# Fitting a nanobody to holo-[acyl-carrier-protein] synthase

How can a binder cover greasy side chains without stranding the charges beside them? This site on a gammaproteobacterial holo-[acyl-carrier-protein] synthase poses that problem: the target's M18, F24, F53 and F67 share a surface with D8, R14, K27, E57 and K61. All structures and effects described here come from computer prediction, not experiment.

Target: MIYGVGTDICKLSRIESMKSLDAFAEKILSDNEKKIFSSKDETQKIKFLGLQFAAKEAFVKALGTGFKKPMMPNQISVLRNDEGKPIIEFDESIKSFINDLGIKSSHVSLSDDGGYAVAFVILEA

Starting nanobody: QVQLVESGGGLVQAGGSLRLSCAASGYTEIVNARGWYRQAPGKERELVAGIILYIGMTYYADSVKGRFTISRDNAKNTVYLQMNSLKPEDTAVYYCAAGLSFSSDFDYWGQGTQVTVSS

A model of the two together, with the target as the first chain:
Amino acid sequence: MIYGVGTDICKLSRIESMKSLDAFAEKILSDNEKKIFSSKDETQKIKFLGLQFAAKEAFVKALGTGFKKPMMPNQISVLRNDEGKPIIEFDESIKSFINDLGIKSSHVSLSDDGGYAVAFVILEA
Amino acid sequence: QVQLVESGGGLVQAGGSLRLSCAASGYTEIVNARGWYRQAPGKERELVAGIILYIGMTYYADSVKGRFTISRDNAKNTVYLQMNSLKPEDTAVYYCAAGLSFSSDFDYWGQGTQVTVSS
Repeated sequence: MIYGVGTDICKLSRIESMKSLDAFAEKILSDNEKKIFSSKDETQKIKFLGLQFAAKEAFVKALGTGFKKPMMPNQISVLRNDEGKPIIEFDESIKSFINDLGIKSSHVSLSDDGGYAVAFVILEA
Repeated sequence: QVQLVESGGGLVQAGGSLRLSCAASGYTEIVNARGWYRQAPGKERELVAGIILYIGMTYYADSVKGRFTISRDNAKNTVYLQMNSLKPEDTAVYYCAAGLSFSSDFDYWGQGTQVTVSS
């Protein structure tokens, strides 16, 4: 059963205009995502941050709660599985919170074009 | 279900300062982003400053960097825009806005407050 759906469109120029991409990355990325981020050039960093931010915003829209304790953006990882498919993983610190909401699976799709990053998230209970 | 009320607008001489306030009420727990937009006559509404509440990151349009500062008081559920070194081109209606996320457009809007900077 669908628990919720969320979508978010992130204007990449807003990411680009931030005081520090590294400071933004530090606040929204998990440790595993920071490893991926650190390997990218400046243009790739902006796109990566836009995609990851849109995915995390779409996630909390699907959840209906927004980001607040106990859940923060850096406790969610948007990664690729062995087949290259986008997946969502949760830090241990929030797994019980997610489980207590009755969420059994999550799905994410990402795209970018024309200076925008878009994410779509479905949560199943 | 979210209401935003702006205050602090008015007439000021060039080089002066104003502080705008935006008090939020209602179901504000999921409204993670706040912003100040402005619209001058005949121009499109533009985002001049924004803040992502859960991480404290701020955004400023190039035209206001170094002159405007967005801040928050979580206890009062209020954001502020401190506007210094005001110029005639800063004359506009200023709107407080709030969104479920920091997206291209925000979901909730105040009624606007006029800021007029005289030469």

Numbering is sequential along each chain, rather than by an antibody scheme. Mutations are always in the nanobody, and each variant is built on and compared with the running best.

## I30A and Y59E

Combining I30A in CDR1 with Y59E in CDR2 is predicted to weaken binding. Residue 30 moves from target T65 to G66, and residue 59 trades packing on target S17 for a salt bridge with R14. The pose shifts, and the nanobody's Y37 and L47 lose R14, which may offset the new charge pair. The starting design remains the running best.

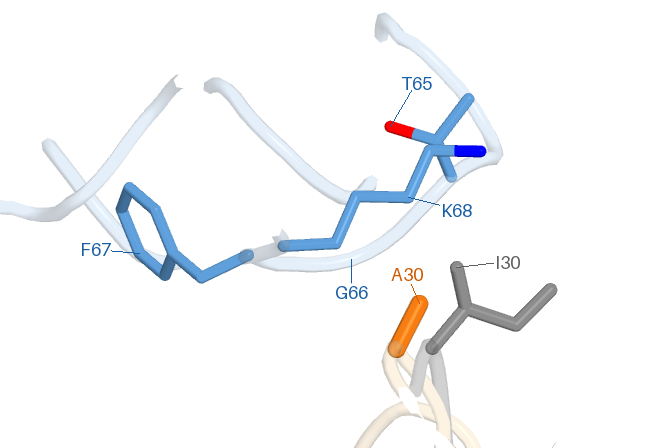
I30A near target T65 and G66, with the old binder laid onto the new pose, the old side chain gray, the new one orange and target residues blue. In every panel, a dashed line is a polar contact in that particular model; the text counts only contacts that most of the models share.

## A33V and M57I

With A33V and M57I, predicted affinity increases greatly. CDR1 position 33 has no steady target contact before or after. In CDR2, isoleucine keeps methionine's contacts with target F24 and K27 and adds M18 and A23, while neighboring T58 gains a backbone hydrogen bond with target K19. The stiffer, branched side chain may seat the loop better, although V33 could contribute indirectly. Both mutations enter the running best, despite a lost salt bridge from nanobody E29 to target K68.

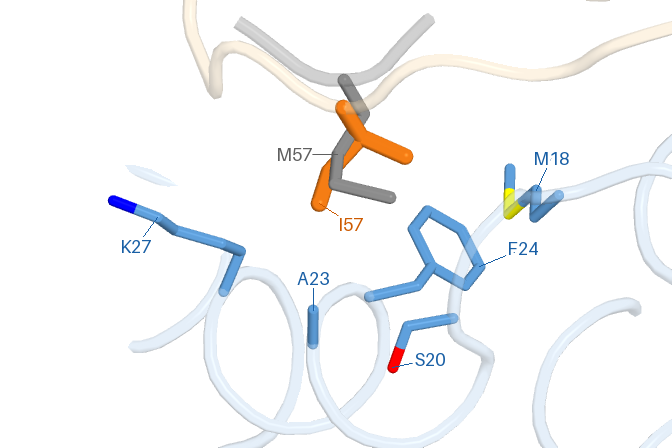
M57I beside target M18, A23, F24 and K27.

## I52M and I57M

The I52M, I57M variant ranks far worse. In CDR2, residue 52 now reaches target M18 and F24 as well as F53, but residue 57 loses M18, and the backbone bond to target K19 disappears. Two flexible methionines may hold the loop less firmly, even with a longer reach.

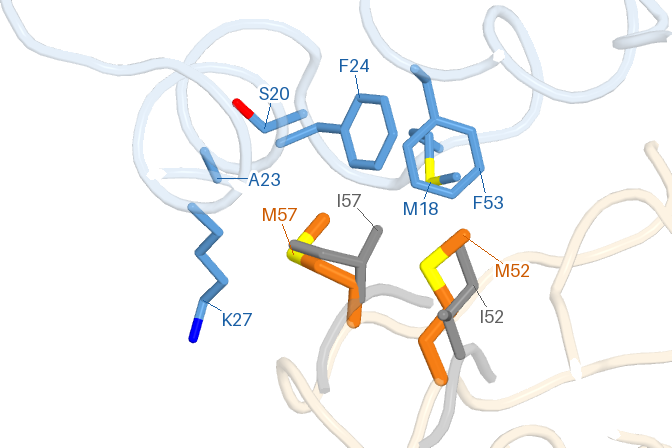
I57M and I52M among target M18, F24, K27 and F53.

## Y54K and F102T

Y54K with F102T is expected to give a much weaker binder, and the model cannot place it reliably. In the running best, CDR2's Y54 hydrogen-bonds to target E57 and rests against F53, F67 and P73. CDR3's F102 contacts target C10, R14, I15, M18 and F53. Removing both rings probably leaves too much nonpolar surface uncovered.

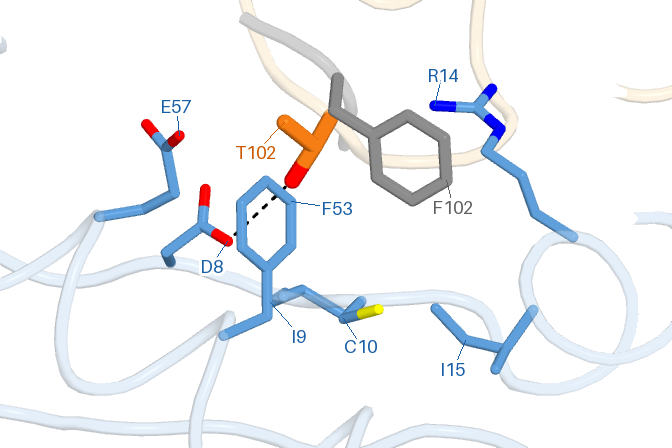
F102T near target C10, R14, I15 and F53.

## Y54Q and I55V

The predicted effect of Y54Q and I55V is strongly negative, with no dependable pose. Glutamine can hydrogen-bond but lacks tyrosine's ring, and valine shortens a CDR2 side chain that lay against target F24, K27 and P73. Either loss could matter.

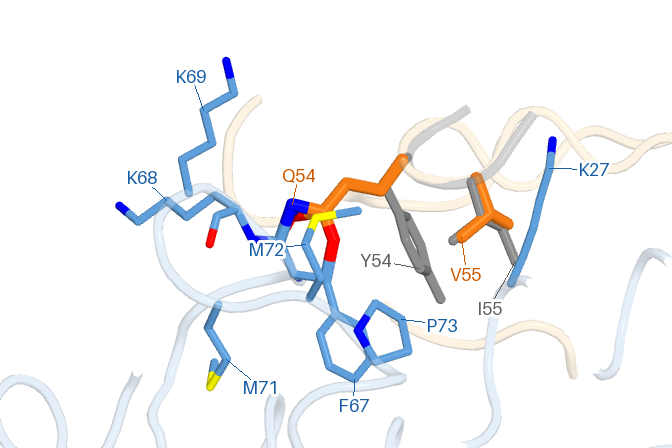
Y54Q and I55V near target K27, F67 and P73.

## Y59D and S104G

Predicted affinity decreases sharply with Y59D and S104G. Tyrosine 59 covered target R14, S17 and M18, whereas the short aspartate holds no steady contact. Glycine gives up CDR3 serine's faint touch on R14. The nanobody's I52, I55 and I57 each lose a packing partner too, suggesting a looser fit across CDR2.

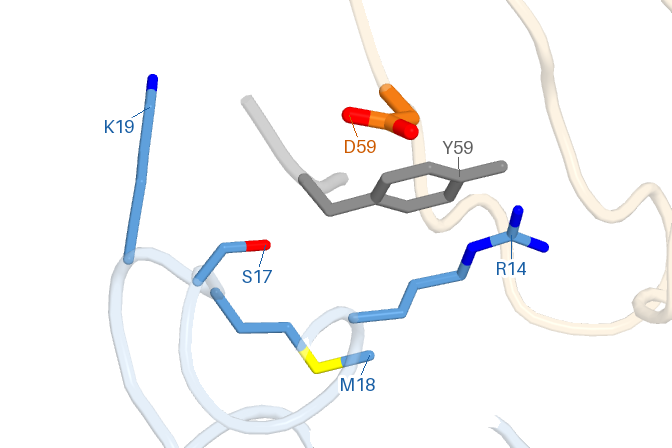
Y59D beside target R14, S17 and M18.

## I55F and S101R

Together, I55F and S101R are predicted to weaken binding greatly, and the binding geometry becomes uncertain. Phenylalanine may crowd the space isoleucine occupied against target F24, K27 and P73. In CDR3, serine only grazed target D8, E57 and K61, so arginine would face both attraction and repulsion.

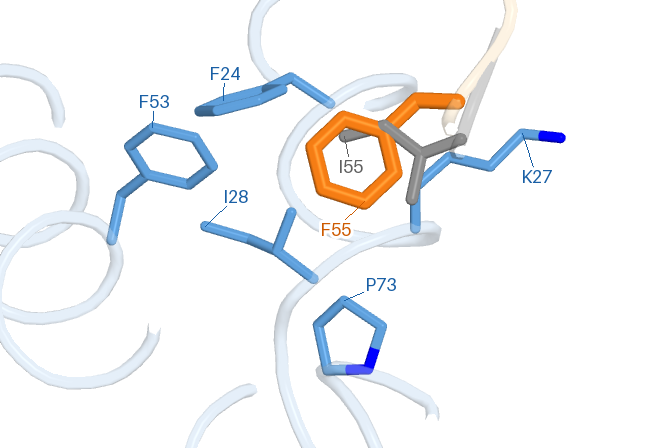
I55F near target F24, K27 and P73.

## I52A and I57L

The pair I52A and I57L ranks much worse and yields no trustworthy complex. Alanine removes most of the side chain that met target F53. Leucine is as greasy as isoleucine but branches differently, which may suit the surface at target A23 and F24 less well.

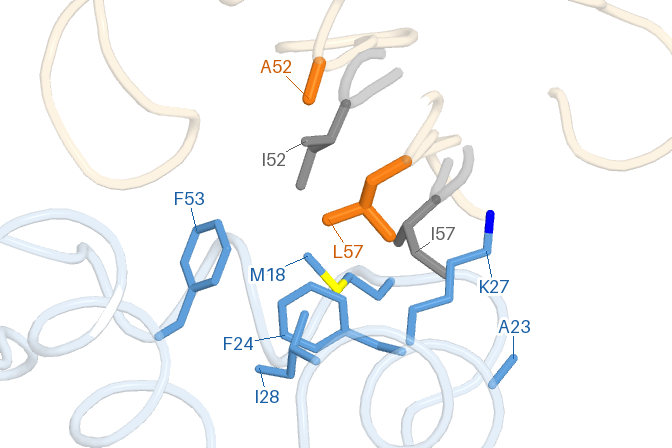
I57L and I52A near target A23, F24 and F53.

## Y54K and F102Y

A far weaker binder is expected from Y54K with F102Y, again without a reliable pose. Keeping a ring at 102 does not rescue the lysine variant. Lysine may be a poor cover for target F67 and P73, but the added hydroxyl near target I15 and M18 could carry its own cost.

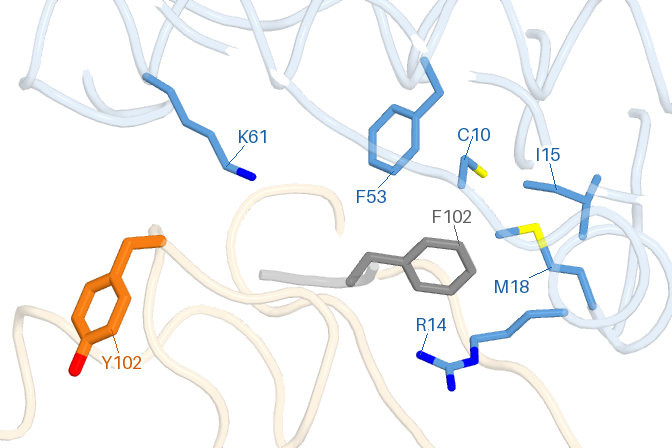
F102Y near target I15, M18 and F53, with the variant laid onto the earlier design's pose.

## Y54Q and Y59F

Y54Q and Y59F have a large negative predicted effect. Glutamine touches target F67 and hydrogen-bonds to its backbone, but gives up E57, F53 and P73. Phenylalanine keeps target S17 and M18 while losing R14. Both substitutes therefore reproduce only part of what tyrosine does.

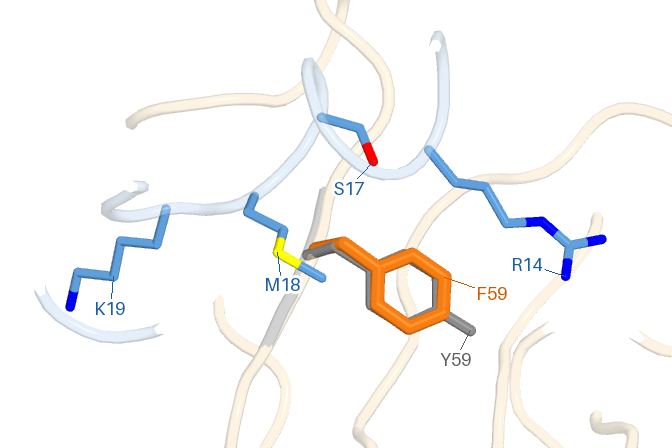
Y59F beside target R14, S17 and M18.

## I55Y and Y59H

Binding is predicted to weaken greatly with I55Y and Y59H, and no clear pose emerges. Tyrosine brings bulk and a hydroxyl to the patch around target F24, while histidine offers target M18 a smaller, more polar ring. Either may fit poorly.

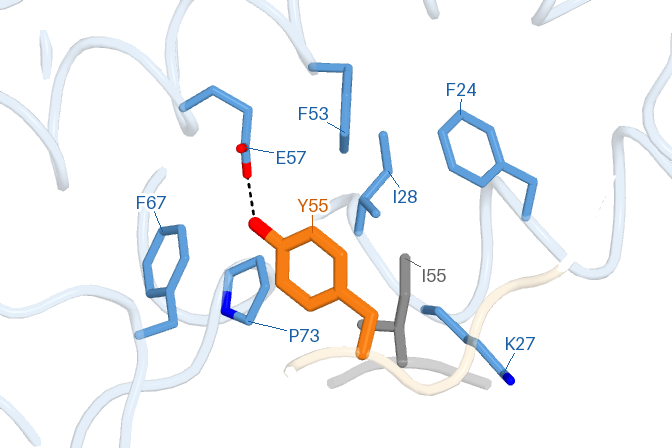
I55Y near target F24, K27 and P73.

## I52L and Y59L

Introducing I52L and Y59L lowers predicted affinity greatly. Residue 52 still meets target F53, and residue 59 keeps S17 and M18 but loses R14. Nanobody S101 gains a hydrogen bond to target D8, while Y54, Y60 and F102 each lose a contact. These modest changes do not fully explain so large a drop.

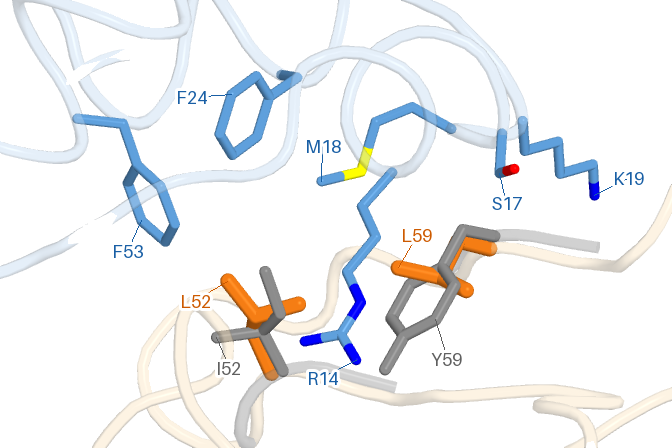
Y59L and I52L near target R14, S17, M18 and F53.

## Y59V and F102P

The variant carrying Y59V and F102P ranks far worse and cannot be positioned with confidence. Both rings that covered target R14 and M18 are gone. Proline also restricts the CDR3 backbone, which had hydrogen-bonded to R14.

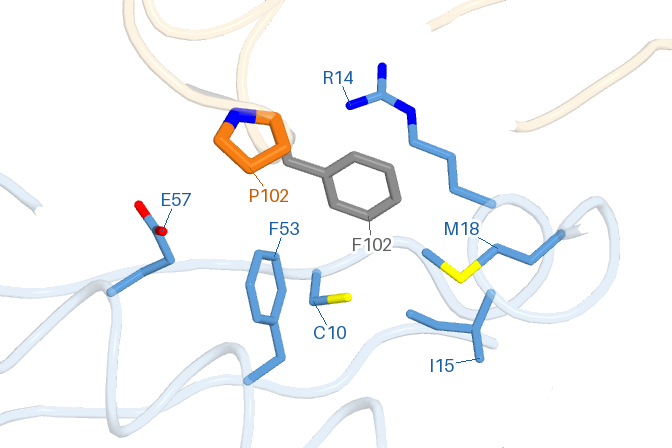
F102P near target R14, M18 and F53.

## Y54W and S104D

For Y54W with S104D, the predicted effect is strongly negative. Tryptophan lies against target F67, M72 and P73 but loses F53 and the hydrogen bond to E57. Aspartate forms a salt bridge with target K61, yet also approaches the like-charged D8, which may cancel the benefit.

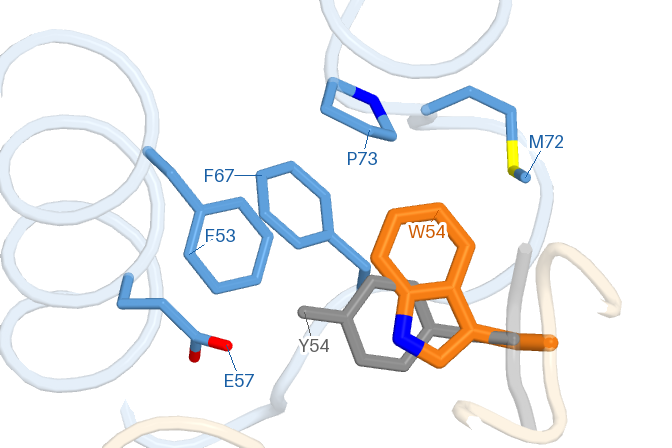
Y54W among target E57, F67, M72 and P73.

## Y54N and Y59K

Y54N and Y59K are expected to make a much weaker binder, with no credible pose. Asparagine is probably too short to span target E57 and P73 as tyrosine did. Lysine replaces the ring beside target R14 with a potentially repelling charge.

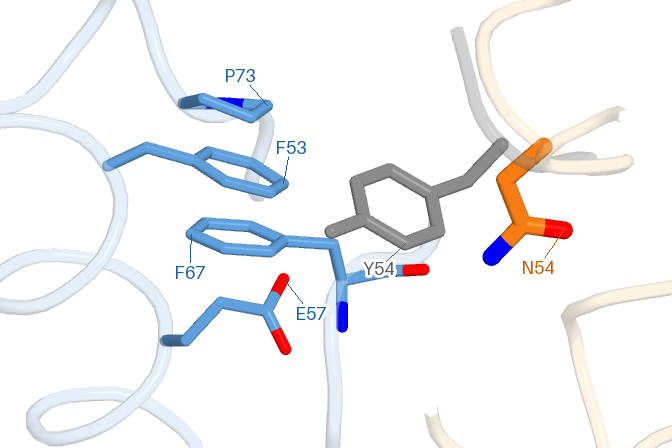
Y54N near target E57, F67 and P73, with the variant laid onto the earlier design's pose.

## S101Y and D105R

The CDR3 mutations S101Y and D105R are predicted to strengthen binding. Where serine made only glancing contacts, tyrosine lies against target E57, V60, K61 and G66. A neutral ring can cover the hydrocarbon stems of charged residues without adding a charge.

Nanobody N32 and Y59 also gain hydrogen bonds, to the target's F67 backbone and R14 respectively, though some CDR2 packing is lost. Position 105 has no steady contact before or after, but its charge reversal could act indirectly. Both mutations join the running best.

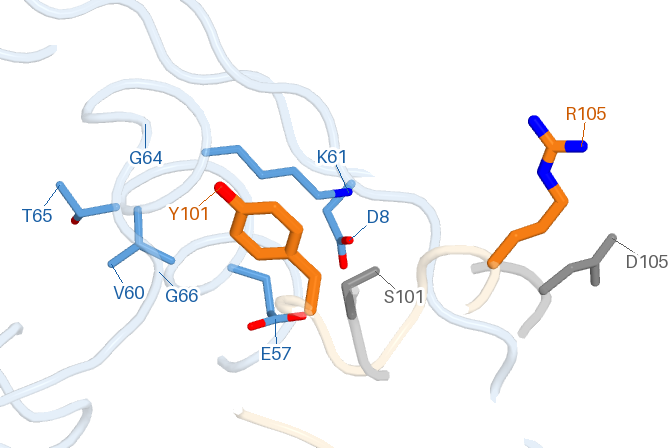
S101Y and D105R, with target E57, V60, K61 and G66.

## Y54V and Y59Q

With Y54V and Y59Q, predicted affinity falls steeply and the pose is unresolved. Valine cannot supply tyrosine's hydrogen bond to target E57 and offers less surface to F67, M72 and P73. Glutamine might still bond to target R14, but has no ring to cover S17 and M18. The running best is unchanged.

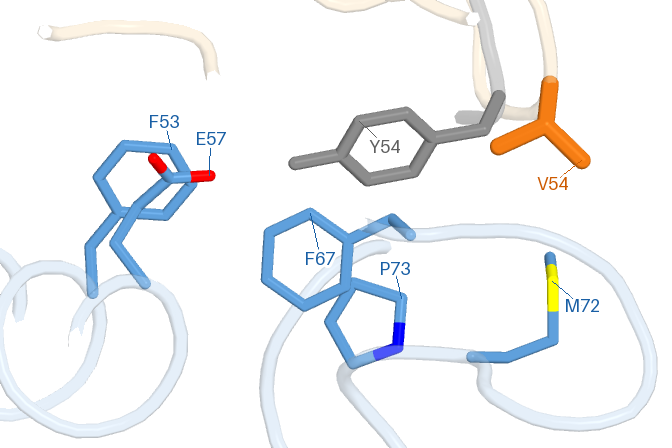
Y54V near target E57, F67, M72 and P73.

## What this target wants

The best design overall carries A33V, M57I, S101Y and D105R. It ranks far better than the start in predicted binding, and its interface is modelled with confidence.

Final nanobody: QVQLVESGGGLVQAGGSLRLSCAASGYTEIVNVRGWYRQAPGKERELVAGIILYIGITYYADSVKGRFTISRDNAKNTVYLQMNSLKPEDTAVYYCAAGLYFSSRFDYWGQGTQVTVSS

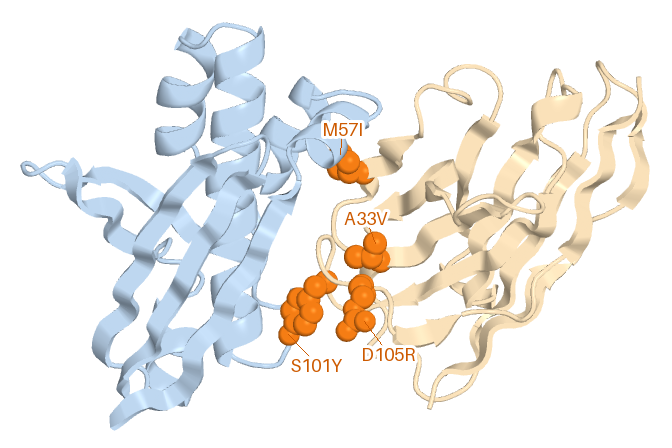
The whole final complex, with the target pale blue, the binder pale orange and side chains that differ from the start as orange spheres.

In CDR2, the predictions favor isoleucines at 52, 55 and 57, against the patch formed by target A23, F24, K27 and F53. They favor tyrosines at 54 and 59, each combining packing with a hydrogen bond, to target E57 and R14 respectively. Backbone bonds from nanobody T58 and Y60 to target K19 and S17 secure the edge.

In CDR3, they favor rings: Y101 against target V60 and K61, and F102 against R14, M18 and F53. The nanobody's small, neutral S103 and S104 hydrogen-bond to target D8 and K61.

The predictions argue against replacing the rings at 54, 59 and 102, reshaping the isoleucines, or adding charges at the contact face, even when a salt bridge forms. Because every variant changes two residues, these preferences are inferences from pairs, and no single mutation's effect is established.